The binder covers two neighbouring surfaces on its target, a recombinase from Burkholderia. Its N-terminal strand runs between a target strand and a loop, while its first two helices rest against a largely helical face. The structures and binding effects here all come from models, and experiments might disagree with them.

Target sequence: MFEPRRHHRKGKRTNRGVRAFFRQAEADASPLYLSVVTVAELRRGVDLIRHRGDHSQASALEAWAAMILSGYAPNILPVDVETSQMWGHLRVPDPTHELDKLIAATALINDLTVVTRNVDDFARTGVRRLNPFD

Starting binder: LEILQSHESGTREATRFAFGLLADKMSHEAFEALLRLIAAAQRGDEAAMRAVIENGPLTDEDREVFRQALEIWKQGERELRRRRQ

A model of the two together, with the target as the first chain:
């Protein structure tokens, strides 16, 4: 059996837009934060890959996630009562995308921009969005 | 991976003021107005903020809260401009 459509090129290509975003944020002294939802999604992603048996990839992702979370430790924003109220409001009348809406609620309460590849996932929340990958 | 980026703005204090007072009793119409108000504040568009406040389908109580939030926003924006000079 052979792999007719796969190639075995190594590694991800460097994302120049993402690197430029981080360089500009550092140059501007613009604080960056994470939502606790992002922490949970990183853990879920690692555990899912490991559960499927790809231990090498899971370990690599876990190491990367650990570096990110360690670097952001003082800037991981909690979900408080006020954020929870915002979140509840955002889920009416359309309850879908509940975790993205929690990220949006965190951003709205704190006047932050959501930096994401998936800007359309946040389109109906009124939150300011930036896609550094384009 | 979603990252949240801070920018200097008078919007945070104004948002927390208005939402802190109204979150428990906010109608759907008031919440939609709040989202439009936040967006206008983030782009510095005072005229759009006033339009949302005065022309929206808001109760008198909600409208007064949003007027106070506008004044808080204006003070914050004025302070930011002063620091840059």

Every substitution is in the binder, and each mutant is compared with the baseline, the best design up to that point.

## Position 19

What does F19M do in the binder's first helix?

Result: A predicted gain, and the new baseline. Phenylalanine lies against target E82, Q85, M86, H89 and I109; methionine keeps only E82, M86 and I109. Target H89 now meets binder M26 and H28, so the slimmer, flexible side chain may let its neighbours settle.

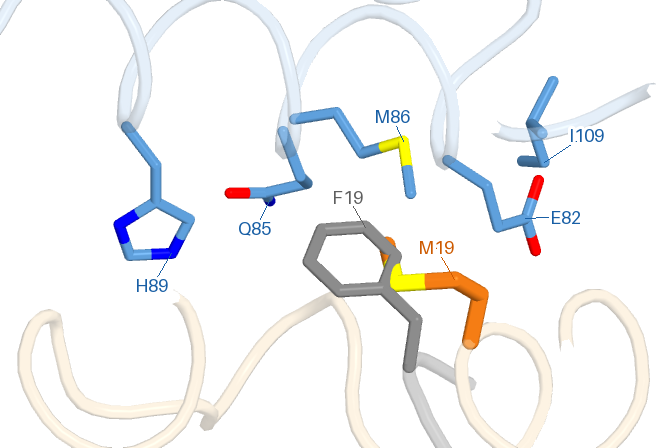
F19M with target E82, Q85, M86, H89 and I109; close-ups show the old side chain gray, the new orange and the target blue. In every panel, a dashed line is a polar contact in that particular model; the text counts only contacts that most of the models share.

## Positions 1, 4 and 11

How do L1S, L4S and T11I fare together?

Result: The predicted loss is large, with no reliable placement of the binder. In the baseline, binder L1 touches target F2, T38 and W64, and L4 touches Y33, L112 and V114. Serines would give up hydrophobic surface, though T11I, beside target D111, could also contribute.

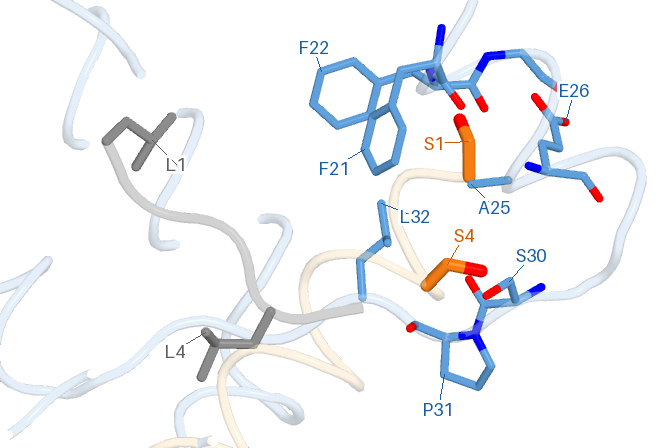
L4S and L1S overlaid on the baseline pose, with target F21, F22, S30, P31 and L32.

## Position 11

What about T11V, in the first helix?

Result: A large predicted loss, leaving the binding mode uncertain. Valine replaces threonine's hydroxyl with a methyl beside target D111. The old contact, simple packing, does not explain so strong an effect.

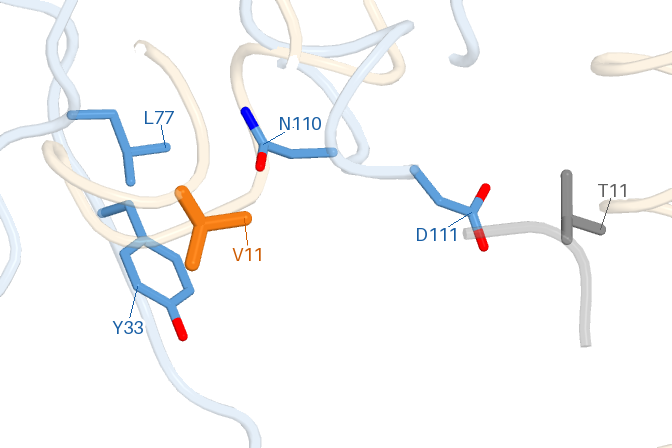
T11V overlaid on the baseline pose, with target Y33, L77, N110 and D111.

## Position 5

How does the binder's strand respond to Q5V?

Result: The model gives a large predicted loss and cannot dock the mutant with confidence. Glutamine rests on target F21 and L32 and hydrogen-bonds to S30. Valine cannot make that side-chain bond, but whether this is the cause is unclear.

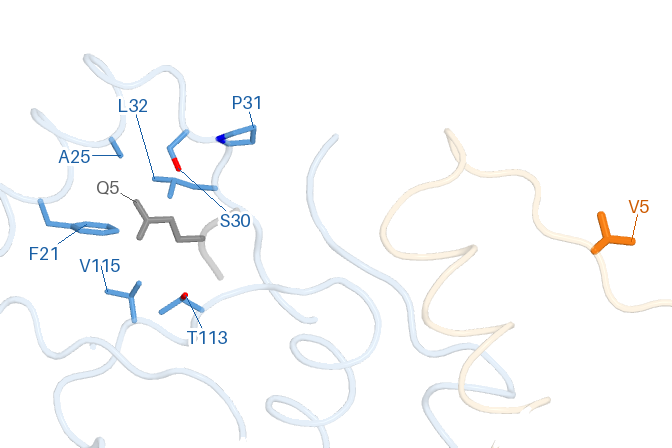
Q5V overlaid on the baseline pose, with target F21, S30, L32, T113 and V115.

## Position 28

What happens with H28Q, in the second helix?

Result: Another large predicted loss, without a dependable pose. Histidine lies against target H89 and V92 and hydrogen-bonds to the V92 backbone. Glutamine can form hydrogen bonds too, so the flat ring may be what matters.

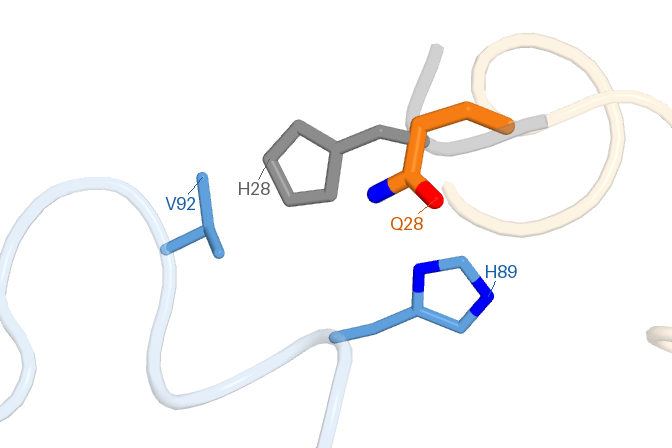
H28Q overlaid on the baseline pose, with target H89 and V92.

## Positions 2, 23 and 31

What follows from combining E2F, A23G and F31E?

Result: This mutant shows a large predicted loss and no trustworthy complex. E2F removes a hydrogen bond to target T116, and A23G removes a methyl beside target E82 and Q85. F31E puts a charge where a ring meets target M86, H89 and L90. Any could be responsible.

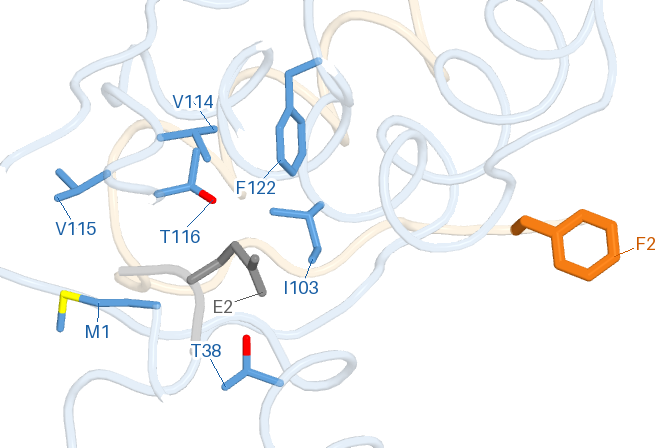
E2F overlaid on the baseline pose, with target I103, V114, T116 and F122.

## Positions 1, 5 and 31

Where do L1I, Q5F and F31H take the design?

Result: To a large predicted loss, with its placement unresolved. L1I alters branching near target W64, Q5F adds bulk near target F21 and L32, and F31H brings a polar ring to target M86 and L90. Their effects cannot be separated.

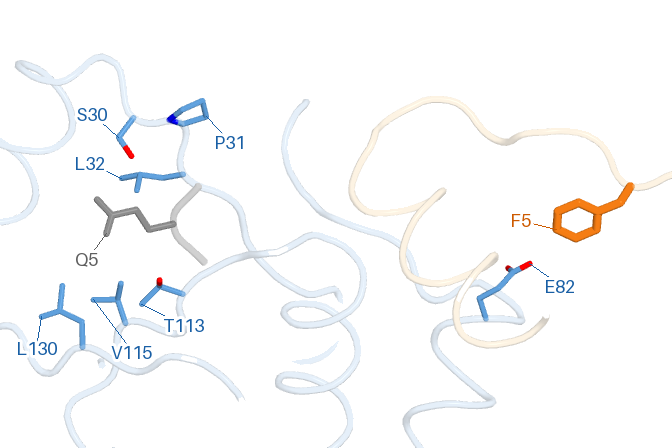
Q5F overlaid on the baseline pose, with target S30, P31, L32, T113 and V115.

## Position 24

What does D24T do in the loop after the first helix?

Result: It brings a large predicted loss, and no pose is convincing. The aspartate only grazes target Q85, so the contacts offer no explanation.

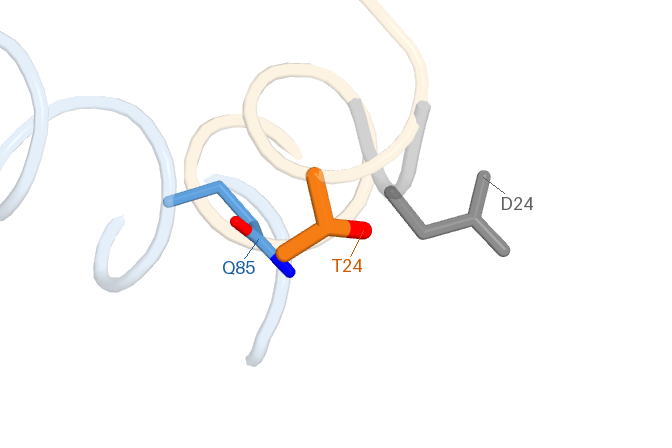
D24T overlaid on the baseline pose, with target Q85.

## Positions 1, 23 and 24

And if D24T comes with L1M and A23S?

Result: The three give a predicted gain and enter the baseline. Binder M1 keeps target T38 and trades F2 and W64 for I68. Binder S23 retains alanine's contacts with target E82 and Q85, while T24 brushes V81 and Q85. Binder H28 also gains a hydrogen bond to target H89. No single substitution can take the credit, and the effect of D24T evidently depends on its company.

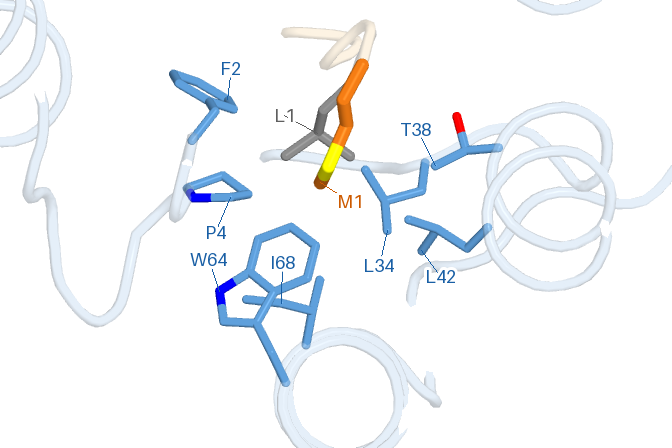
L1M with target F2, T38, W64 and I68.

## Positions 2, 26 and 28

What is the effect of E2N, M26A and H28S?

Result: A large predicted loss. Asparagine removes a negative charge near target D100 and still bonds to T116, but loses V114. Binder A26 loses the backbone hydrogen bond to target H89, and S28 scarcely reaches H89 and no longer meets V92. The weakened hold on H89 and V92 is a plausible cause, though not an isolated one.

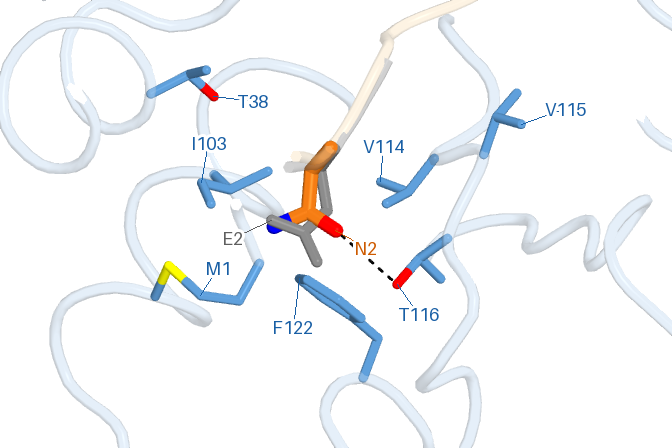
E2N with target T38, I103, V114, T116 and F122.

## Positions 2, 3 and 34

How does the combination E2R, I3V and L34A behave?

Result: The predicted loss is large, and the model finds no firm arrangement. E2R reverses the charge near target D100, attractive in principle, but also changes the fit against I103, V114 and F122. I3V trims a side chain touching target F22 and L32. Binder L34 hardly meets target M86, so L34A might act through the binder's own fold.

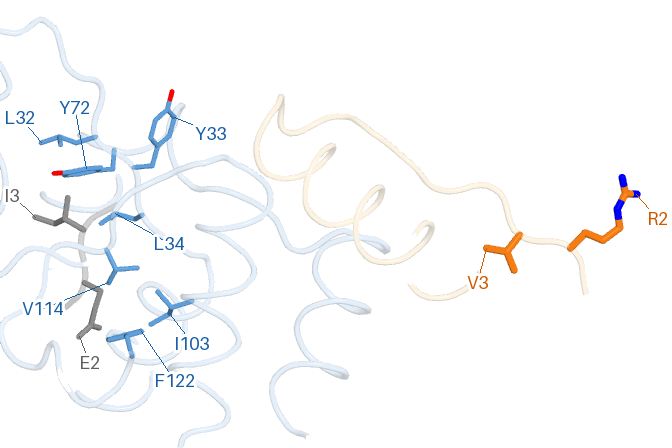
E2R and I3V overlaid on the baseline pose, with target L32, I103, V114 and F122.

## Positions 3, 16 and 31

What comes of I3Y, R16V and F31I?

Result: They produce a large predicted loss with no credible docking. Valine cannot reproduce binder R16's salt bridge to target D80 or its hydrogen bond to N110. The other two reshape hydrophobic contacts, I3Y at target F22 and L32, and F31I at M86 and L90. The blame may be shared.

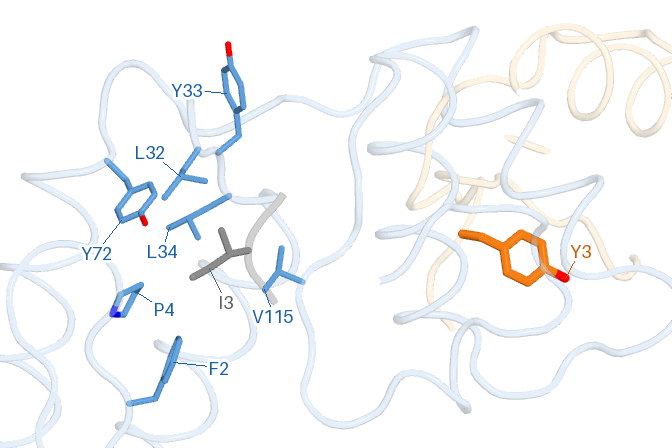
I3Y overlaid on the baseline pose, with target L32, Y33, L34, Y72 and V115.

## Positions 2, 7 and 23

What do E2D, H7E and S23A do together?

Result: Again the predicted loss is large and the pose uncertain. E2D shortens the side chain reaching target T116. H7E replaces a ring that bonds to target T113 and lies against R128, while S23A restores alanine beside target E82 and Q85. Any attraction between the new glutamate and R128 is apparently not enough.

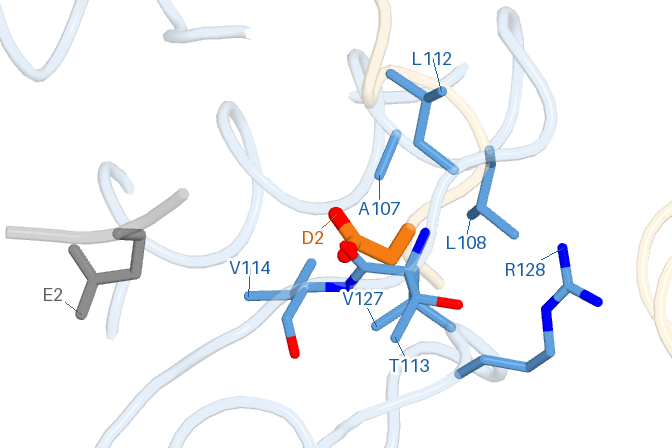
E2D overlaid on the baseline pose, with target L112, T113, V114 and R128.

## Position 15

How does the first helix take T15S?

Result: With a large predicted loss. Threonine sits against target I109, whereas serine, one methyl smaller, makes only a glancing contact. The hydrogen bond from binder H28 to target H89 also disappears. That methyl probably helps seat the helix.

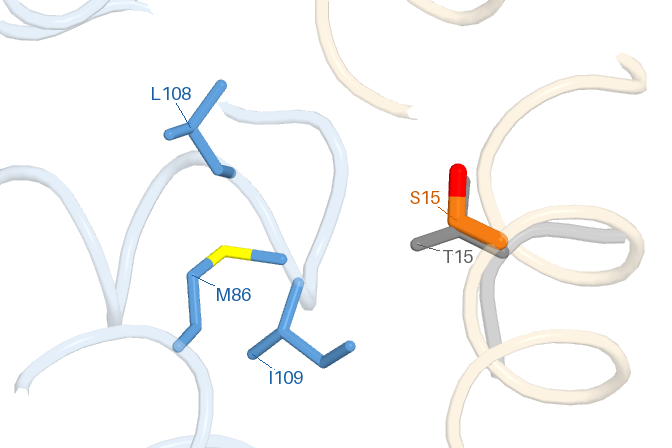
T15S with target M86, L108 and I109.

## Position 19 again

What does M19F do in the present baseline?

Result: Restoring phenylalanine is a predicted loss. The ring regains target Q85, but binder M26 and H28 both lose their hydrogen bonds to target H89. This mirrors the first mutant and suggests that extra contact here costs contacts nearby.

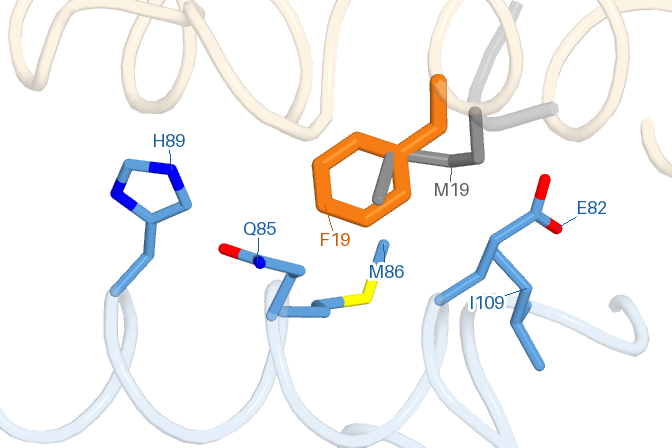
M19F with target E82, Q85, M86, H89 and I109.

## Position 4

What happens to the strand with L4F?

Result: Predicted binding is essentially unchanged, so leucine stays. Phenylalanine keeps the backbone pairing with target Y33 and all of leucine's packing partners, adding L34, S35, L77, I103 and A107. The pocket seems to have room for a ring without rewarding it.

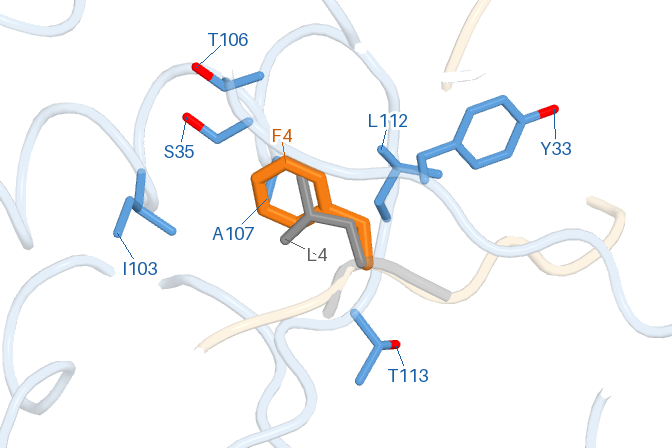
L4F with target Y33, S35, I103, T106, A107 and L112.

## Positions 4, 19 and 23

How do L4W, M19Y and S23N compare with the baseline?

Result: The outcome is a large predicted loss. Tryptophan and tyrosine add hydrogen bonds to the backbones of target I103 and M86, respectively, while asparagine loses target E82. The binder shifts, its H28 leaves target H89, and its R12 stops bonding to N110. Added bulk may displace the helices, consistent with M19F, but no substitution is isolated.

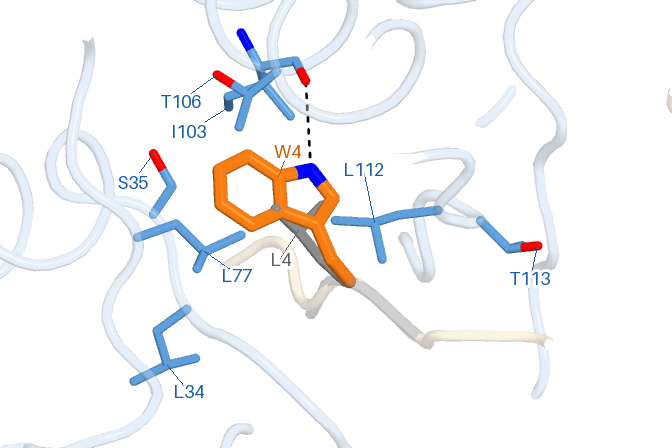
L4W with target L34, S35, L77, I103, T106 and L112.

## Positions 5, 6 and 11

What happens when Q5V, S6G and T11V arrive together?

Result: A predicted gain, and all three are kept. Binder V5 gives up the hydrogen bond to target S30, keeps F21 and L32, and adds packing against T113 and V115. Binder G6 also releases S30 but retains its backbone bond to P31, and V11 still touches target D111. Each valine alone brought a large predicted loss in an earlier baseline. Glycine's flexibility may accommodate them, although the intervening substitutions could matter too.

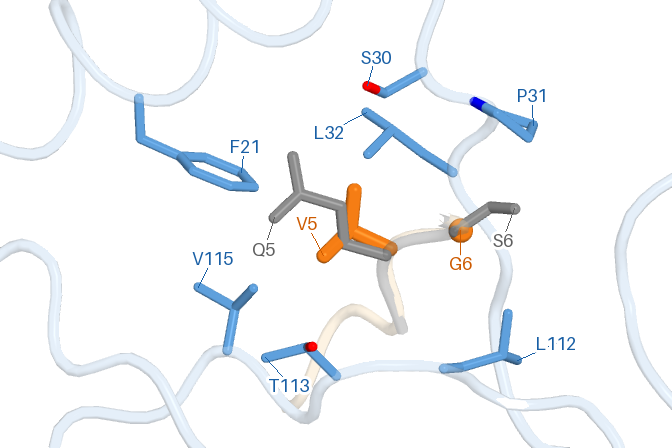
Q5V and S6G with target F21, S30, P31, L32, T113 and V115.

## What this target wants

The last mutant is the best overall, a large predicted gain over the start with a confidently modelled interface. It carries L1M, Q5V, S6G, T11V, F19M, A23S and D24T.

Final binder: MEILVGHESGVREATRFAMGLLSTKMSHEAFEALLRLIAAAQRGDEAAMRAVIENGPLTDEDREVFRQALEIWKQGERELRRRRQ

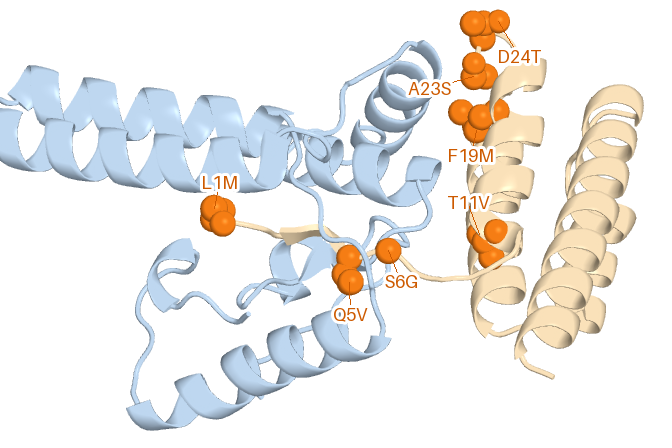
The final complex, with the target pale blue, the binder pale orange and side chains that differ from the start as orange spheres.

The predictions favor a binder strand whose positions 3, 4 and 5 pair through the backbone with target V115, Y33 and T113. Hydrophobic side chains suit it: isoleucine at 3, leucine or phenylalanine at 4, and valine at 5 when accompanied by G6 and V11. On either side, binder E2 and H7 bond to target T116 and T113.

On the helical face, the predictions favor threonine at 15 against target I109, flexible methionine at 19 against M86, and histidine at 28 against H89 and V92. Binder R16, paired with target D80, and F31, against M86 and L90, also belong to this interface, though neither is tested alone.

The models argue against an aromatic ring at 19, serine at 15 and replacing histidine at 28. More contacts need not bring a predicted gain, and a substitution that is unfavorable alone can belong to a favorable combination.